Side-chain edits in a nanobody against a Mov34/MPN/PAD-1 family protein

The target was a Mov34/MPN/PAD-1 family protein from Pontibacillus halophilus.

Target sequence: MVDHCKEVKPLEGCGLLFGKGEVITTVIPMVNENHSPVSFSIRSEALEAVMKERMVRGEQWLGVFHSHPTAPAIPSETDRLMMDDESLCYIIVSLALRQPDVRGYVTEGSQLVPARITLQPKESLS

Starting nanobody, numbered sequentially along the chain: EVQLVESGGGLVQAGDSLRLSCTASGRIFAGDEIAWFRQAPGKEREFVSVIRWYNGRTDYADSVRGRFSISADSAKNTVYLQMNSLKPEDTAVYYCAVHDKWSPYLNTPGRDVSHWGQGTQVTVSS

In silico complex, binder last:
């Protein structure tokens, strides 16, 4: 997750979060189709391909992550307007300081609130 | 590649209801958005309604909110627009469209529409 976001600076990095229940076990980096430092989108065909592959392994789509290349891991005004799907959790990765800052959020009602998100990643494919 | 075919247009009187259909041939992906646009004579094409394929989230232009309802039947690869309480100002050619990128919010399909249908005429007489 962090390495992908570092590689695509100054653009926003993004990707998908999979797992079971409230535990994220799989992180899938995706191409930011907006090619932007402040917004992202993902090709829907690519999204479906990943969803199908993870479903075969018994995983569910739990959320998305995106990066702030120069801002803190706090939702921007744009993020607050754009992150309104209550079925997903959201992870923001800040690269503003030398040490990356990773924070989780969920939508409750019309508000984006901090959330404790458990990451227990599996080993990457070799 | 997806192809879109609209149907169900016609001539009706003000206050009537009409249901449009948009049937896709080819693949619709989970992250796709299917939208209705309309174009009245001498005006620019305007957004009417959108539905996100995988979760059924919808949105409407203010001019039709409360009168129109968008729905999908995934088994038939079809999206419907139920138009109630029709007014003469709803007279237009109605187009079905596909937007093939996912983001956390419903997109504005007019900027990133990948495919358009041929359109179906709706005429509302007073």
């Amino acid at each position: 997750m962090v390495d992908h976001c570092k590689e695509v600076k100054p653009l926003e990095g993004c990707g998908l979060l999979f797992g079971k229940g409230e535990v994220i076990t799989t992180v899938i980096p995706m191409v930011n189709e907006n090619h932007s430092p402040v917004s992202f989108s993902i090709r829907s065909e690519a999204l479906e391909a990943v969803m199908k592959e993870r479903m075969v392994r018994g995983e569910q789509w739990l959320g998305v992550f995106h990066s702030h290349p120069t801002a803190p891991a706090i939702p921007s005004e744009t993020d607050r307007l754009m992150m309104d799907d209550e079925s997903l959790c959201y992870i923001i990765v800040s690269l503003a300081l030398r040490q990356p800052d990773v924070r989780g959020y969920v939508t409750e009602g019309s508000q984006l609130v901090p959330a404790r998100i458990t990451l227990q990643p599996k080993e990457s494919l070799s | 590649e997806v192809q879109l075919v609209e149907s169900g247009g016609g001539l009706v009187q003000a206050g009537d209801s009409l249901r449009l259909s948009c049937t896709a041939s080819g693949r619709i992906f989970a992250g796709d958005e299917i939208a209705w646009f309309r174009q009245a004579p001498g005006k620019e094409r305007e957004f009417v309604s959108v539905i996100r394929w995988y979760n059924g989230r919808t949105d409407y232009a203010d001019s039709v909110r409360g009168r129109f309802s968008i729905s999908a039947d995934s088994a038939k690869n079809t999206v419907y627009l139920q138009m109630n309480s029709l007014k003469p100002e709803d007279t237009a050619v109605y187009y079905c469209a596909v937007h093939d990128k996912w983001s956390p919010y419903l997109n504005t399909p007019g900027r990133d529409v990948s495919h358009w249908g041929q359109g179906t005429q709706v005429t509302v007489s007073s």

All structures and binding effects described here were computed, and none was measured experimentally.

Variant 1 combined Phe29Tyr, Asp100Glu, Ser103Thr and Tyr105Arg, and predicted affinity increased. In CDR1, Tyr29 still lay against target Ser44, Glu45 and Glu48, adding a hydrogen bond to Glu45. In CDR3, Glu100 preserved the hydrogen bonds with target Ser44, while Thr103 reached Met82 as well as Ser41. Arg105 retained the backbone pairing with target Met82, hydrogen-bonded to the Leu81 backbone and contacted Asp84, an acidic neighbor suited to its positive charge. No single edit could be credited, and all four entered the baseline, the best design so far.

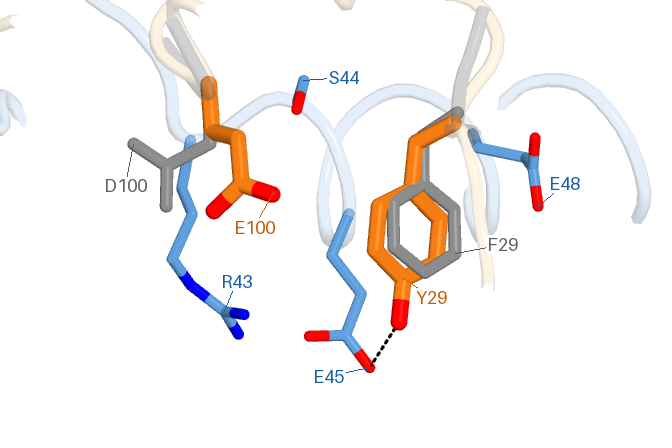
Phe29Tyr and Asp100Glu near target Ser44, Glu45 and Glu48, with old side chains gray, new ones orange and target residues blue. These views use one predicted model apiece and draw its polar contacts as dashes; only those that persist from model to model count as bonds in the text.

Variant 2 introduced Glu100Tyr and Arg105Tyr, which decreased predicted affinity. Tyr100 maintained the bonds with target Ser44, but Tyr105 touched only Leu81, giving up arginine's hydrogen bonds and its contacts with Met82 and Asp84. Binder Arg57 also lost its salt bridge to target Asp84, and Tyr29 its bond to Glu45. Weaker anchoring at position 105 was a plausible cause, and the baseline stood.

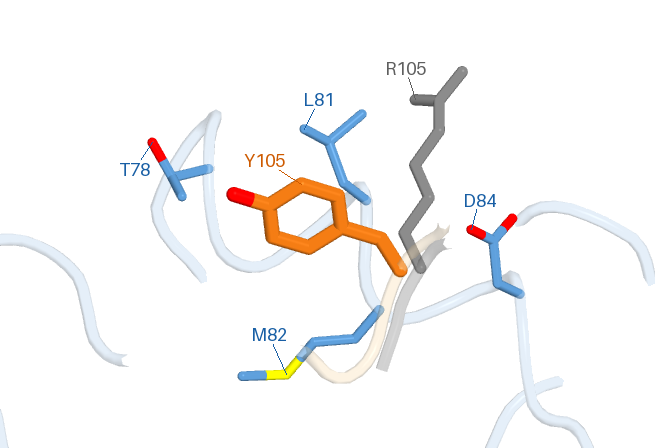
Arg105Tyr beside target Leu81, Met82 and Asp84.

With Tyr54Val and Trp102Val, variant 3 showed a large decrease in predicted affinity and could not be placed reliably on the target. In the baseline, Tyr54 in CDR2 rested on target Trp61, while Trp102 in CDR3 covered Ile42, Leu47, Trp61, Val64 and Leu88. Valine was probably too small to replace an aromatic ring on this hydrophobic surface. Both edits were dropped.

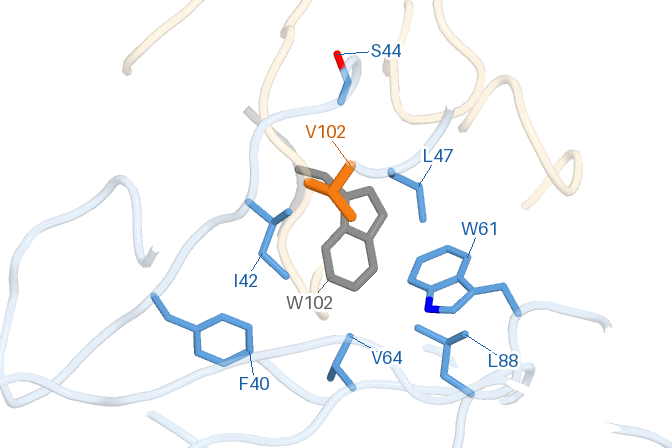
Trp102Val among target Ile42, Leu47, Trp61, Val64 and Leu88.

Variant 4 carried Arg27Leu and Pro104Ile. Predicted affinity decreased sharply, and with no dependable model of the complex, the baseline remained. Arg27 in CDR1 had formed a salt bridge with target Glu48, despite lying near the like-charged Lys52. Pro104 in CDR3 had fitted against target Phe40, Met83 and Tyr90. Losing either the charge pair or proline's backbone constraint could have been responsible.

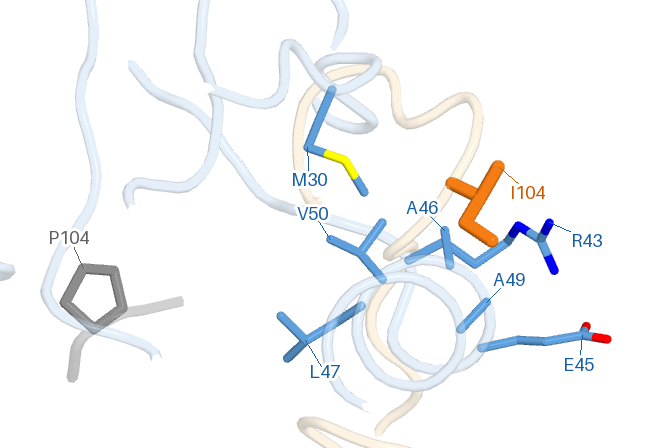
Pro104Ile laid onto the earlier design's pose, with target Arg43, Glu45 and Leu47 drawn.

Arg27Ser and Pro104Trp, in variant 5, also greatly decreased predicted affinity and were discarded. The binding geometry was uncertain, but serine could not replace the salt bridge to target Glu48, and tryptophan may have been too bulky for proline's site.

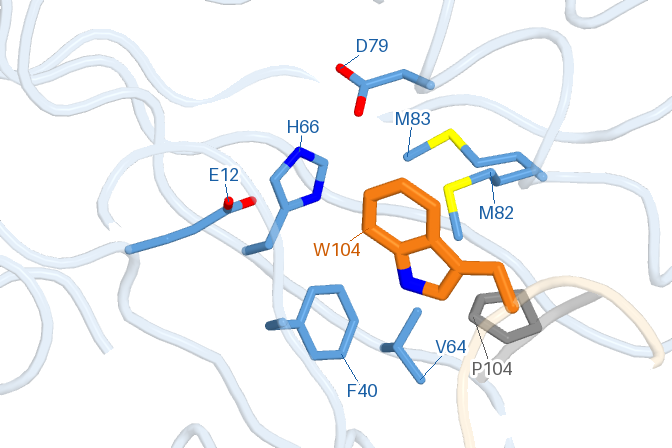
Pro104Trp near target Phe40, Val64, Met82 and Met83.

Variant 6 paired Tyr29Met with Arg57Tyr and was set aside after a large decrease in predicted affinity. Met29 touched the same target residues as tyrosine but lacked the hydrogen bond to Glu45. In CDR2, Arg57 had formed salt bridges with target Asp84 and Asp85, whereas neutral Tyr57 made no lasting contact. New hydrogen bonds from binder Tyr54 and Asn55 to Asp85 apparently could not compensate.

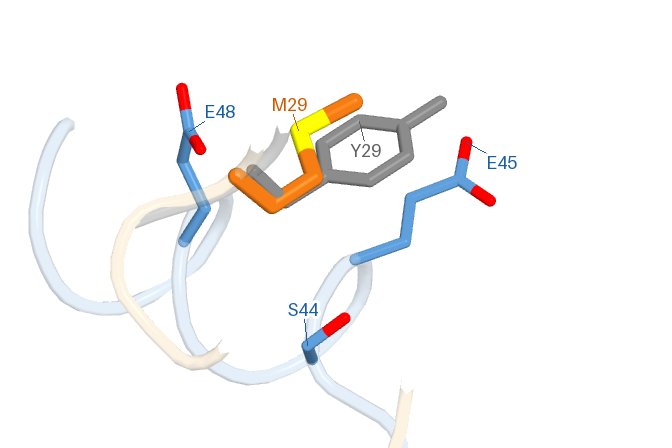
Tyr29Met beside target Ser44, Glu45 and Glu48.

Variant 7 made the binder edits Glu33Asp in CDR1 and Asn107Gly in CDR3, and predicted affinity increased. Neither position contacted the target consistently, before or after. Elsewhere, Arg105 gained packing against target Leu81 and Lys101 lost it against Ser41. These small shifts did not explain the gain, but both edits joined the baseline.

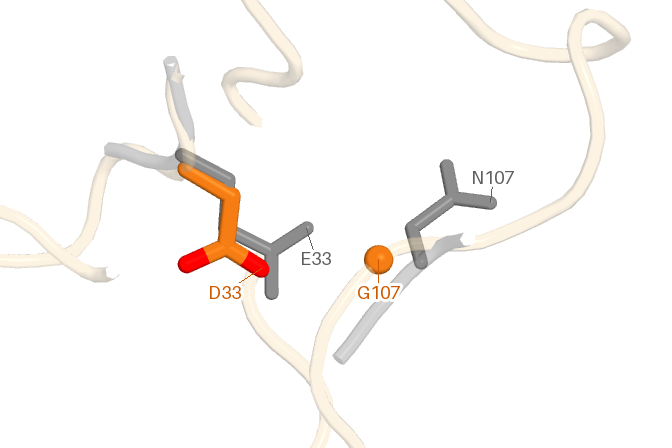
Binder edits Glu33Asp and Asn107Gly, with no target residue close enough to be drawn.

In variant 8, the CDR3 edits Lys101Trp and Leu106Lys decreased predicted affinity substantially. Trp101 kept lysine's contact with target Glu33 and added Arg43 and a backbone hydrogen bond to Ser44. Lys106 grazed target Asp84, where leucine had made no stable contact. However, Arg57 lost its salt bridge to Asp84, and Arg105 its packing on Leu81. These losses may have outweighed the additions, and neither edit was kept.

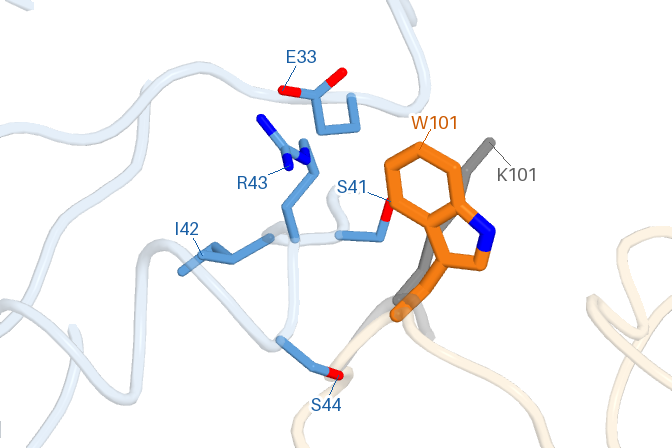
Lys101Trp near target Glu33, Arg43 and Ser44.

Variant 9 combined Arg27Tyr with Pro104Trp. A steep decrease in predicted affinity followed, with no trustworthy binding mode, so the baseline was unchanged. Tyrosine offered length but no positive charge for target Glu48, and tryptophan again replaced the compact proline ring.

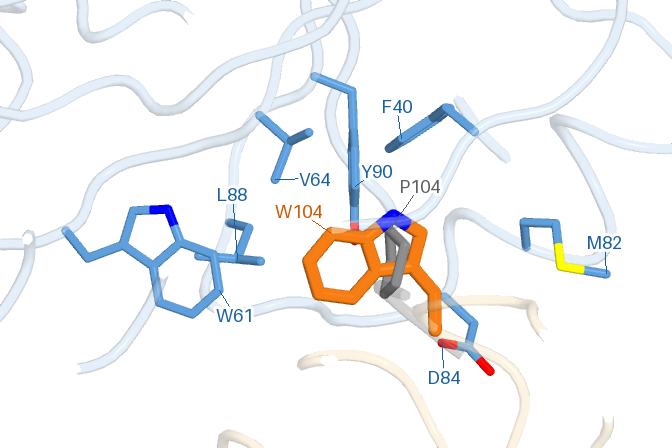
Pro104Trp near target Phe40, Val64 and Tyr90.

Variant 10 contained Arg27Ser, Gly31Ile, Asp32Glu and Leu106Thr, which together decreased predicted affinity heavily and left the docking unresolved. Besides removing the arginine that paired with target Glu48, it added bulk in CDR1, where Gly31 had skimmed target Ser44 and Leu47 and Asp32 had hydrogen-bonded to Ser44. Crowding was possible, though the causes could not be separated. None of the edits was retained.

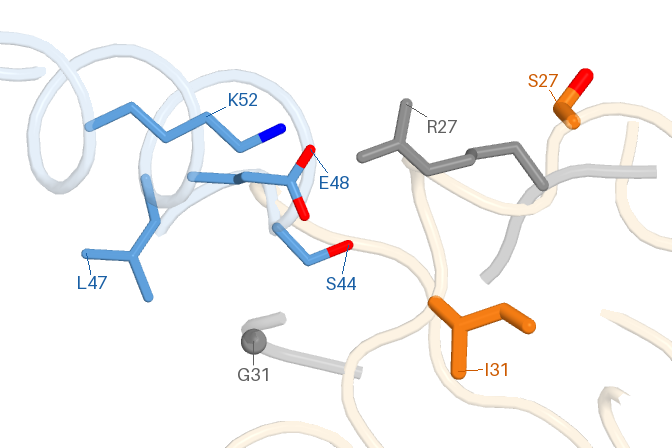
Arg27Ser and Gly31Ile laid onto the earlier design's pose, near target Ser44, Leu47, Glu48 and Lys52.

For variant 11, with Tyr54Asp and Trp102Phe, predicted affinity decreased greatly, and the lack of a reliable complex left only inferences. Aspartate put a charge where Tyr54 had covered the nonpolar target residues Met51 and Trp61. Phenylalanine remained aromatic but may have been too small to span tryptophan's hydrophobic site. The baseline was kept.

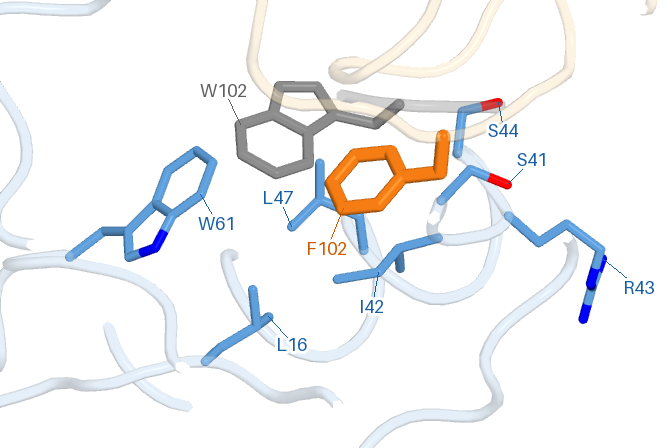
Trp102Phe laid onto the earlier design's pose, near target Ile42, Leu47 and Trp61.

Variant 12 introduced Tyr54Arg and Leu106Phe, producing a large decrease in predicted affinity. Arg54 still touched target Trp61 and gained a salt bridge to Asp85 and a hydrogen bond to Ser87, but lost Met51. Binder Arg57 meanwhile lost its own bridge to Asp85, so one charge pair seemed merely to replace another. Phe106, like leucine, stayed clear of the target. Neither edit was adopted.

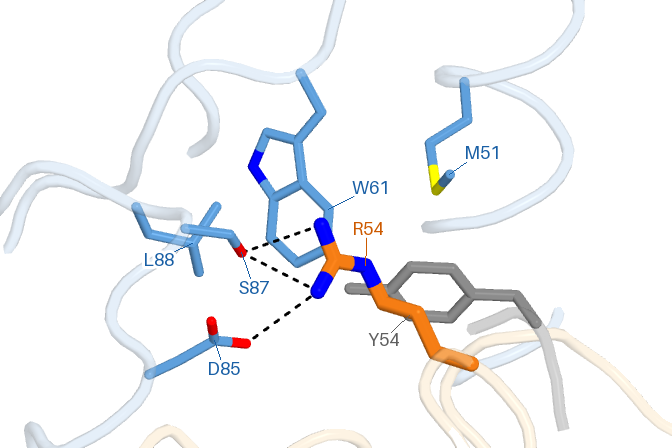
Tyr54Arg near target Met51, Trp61, Asp85 and Ser87.

Tyr29Trp and Pro109Asp, in variant 13, increased predicted affinity and were carried into the baseline. Trp29 lay against target Ser44, Glu45 and Glu48 without tyrosine's hydrogen bond to Glu45. Its broader ring may have covered this helix better, although an indirect effect of CDR3 position 109, which had no persistent target contact in either form, could not be excluded.

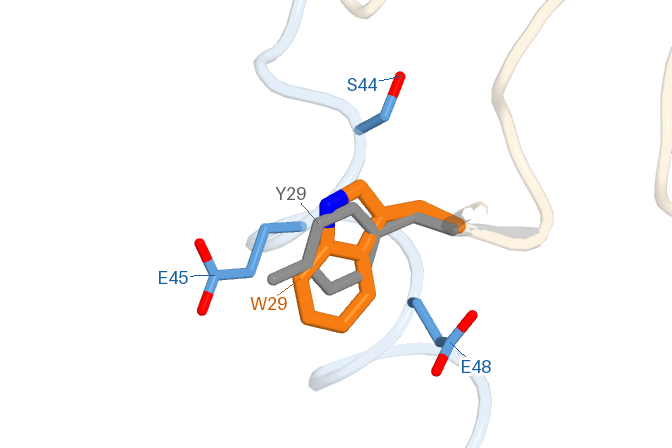
Tyr29Trp beside target Ser44, Glu45 and Glu48.

Variant 14 carried Arg27Gly and Pro104Phe, and predicted affinity decreased markedly. Phe104 kept proline's partners and added target Val64 and Met82. Yet Gly27 could not pair with target Glu48, Ala30 lost its packing there, and Arg57 lost its bridge to Asp85. The extra hydrophobic contacts apparently did not repay these losses, and the baseline held.

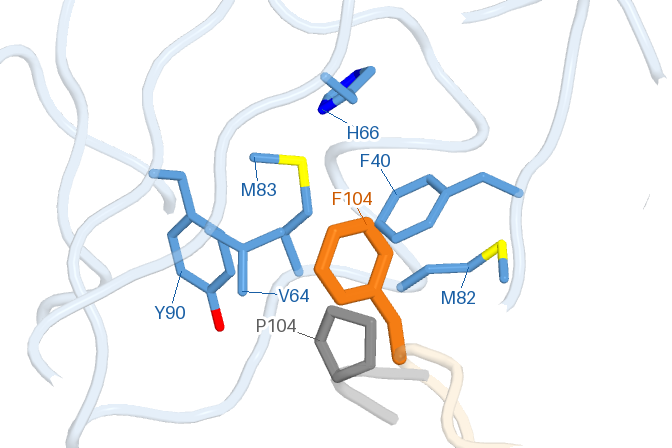
Pro104Phe among target Phe40, Val64, Met82, Met83 and Tyr90.

Variant 15, with Trp29Tyr and Lys101Asn, left predicted affinity essentially unchanged. Tyr29 restored the hydrogen bond to target Glu45, while Asn101 kept contact with target Glu33 but not Ser41. Either both edits were nearly neutral or their effects canceled. The baseline retained Trp29 and Lys101.

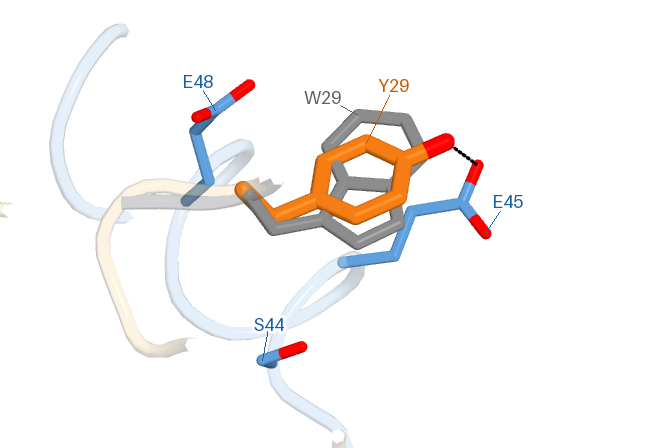
Trp29Tyr beside target Ser44, Glu45 and Glu48.

Variant 16 combined Ile28Val, Gly31Phe, Asp32Ser and Glu100Tyr, and the decrease in predicted affinity was large. Phe31 reached well beyond glycine's light contacts, packing against target Ser44, Leu47, Glu48, Met51 and Trp61. Tyr100 preserved the bonds with Ser44, but Ser32 lost aspartate's hydrogen bond to it, and Val28 no longer brushed Glu48. Binder Ala30 and Tyr54 lost packing on Glu48 and Met51, respectively, suggesting that the new ring displaced existing contacts. The edits were dropped.

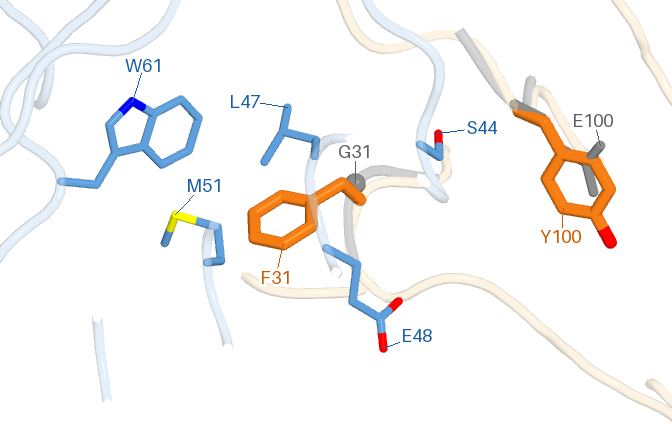
Gly31Phe and Glu100Tyr near target Ser44, Leu47, Glu48, Met51 and Trp61.

The best design overall was variant 13, with a confidently modeled interface and a large increase in predicted affinity over the start. It carried Phe29Trp, Glu33Asp, Asp100Glu, Ser103Thr, Tyr105Arg, Asn107Gly and Pro109Asp.

Final sequence: EVQLVESGGGLVQAGDSLRLSCTASGRIWAGDDIAWFRQAPGKEREFVSVIRWYNGRTDYADSVRGRFSISADSAKNTVYLQMNSLKPEDTAVYYCAVHEKWTPRLGTDGRDVSHWGQGTQVTVSS

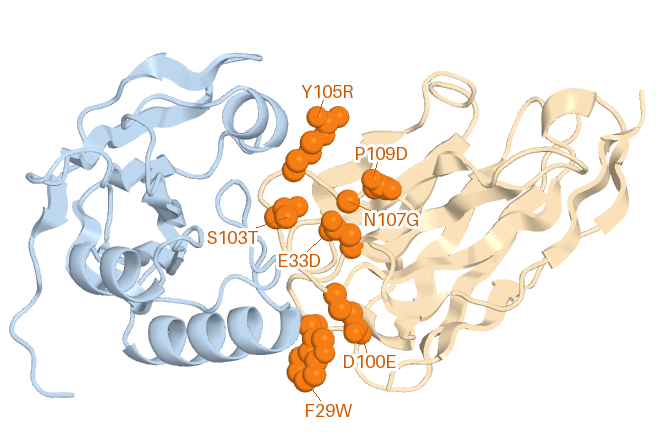
The final complex, with the target pale blue, the binder pale orange and side chains that differ from the start shown as orange spheres.

The predictions favored a hydrophobic center flanked by charge pairs. Binder Trp102 covered the target patch around Ile42, Leu47 and Trp61, supported by aromatic Tyr54 on Met51 and Trp61 and compact Pro104 on Phe40, Met83 and Tyr90. Arginines suited positions 27, facing target Glu48, and 57, facing Asp84 and Asp85, as well as 105, beside Leu81, Met82 and Asp84. An aromatic ring at 29 suited the target helix, while Asp32 and Glu100 hydrogen-bonded to Ser44 and Thr103 touched Ser41 and Met82.

Because edits always came in groups, these preferences remained inferences. The predictions argued against removing those arginines, shrinking Trp102, replacing Tyr54 or enlarging Gly31 or Pro104, and against seeking new contacts at the expense of established ones.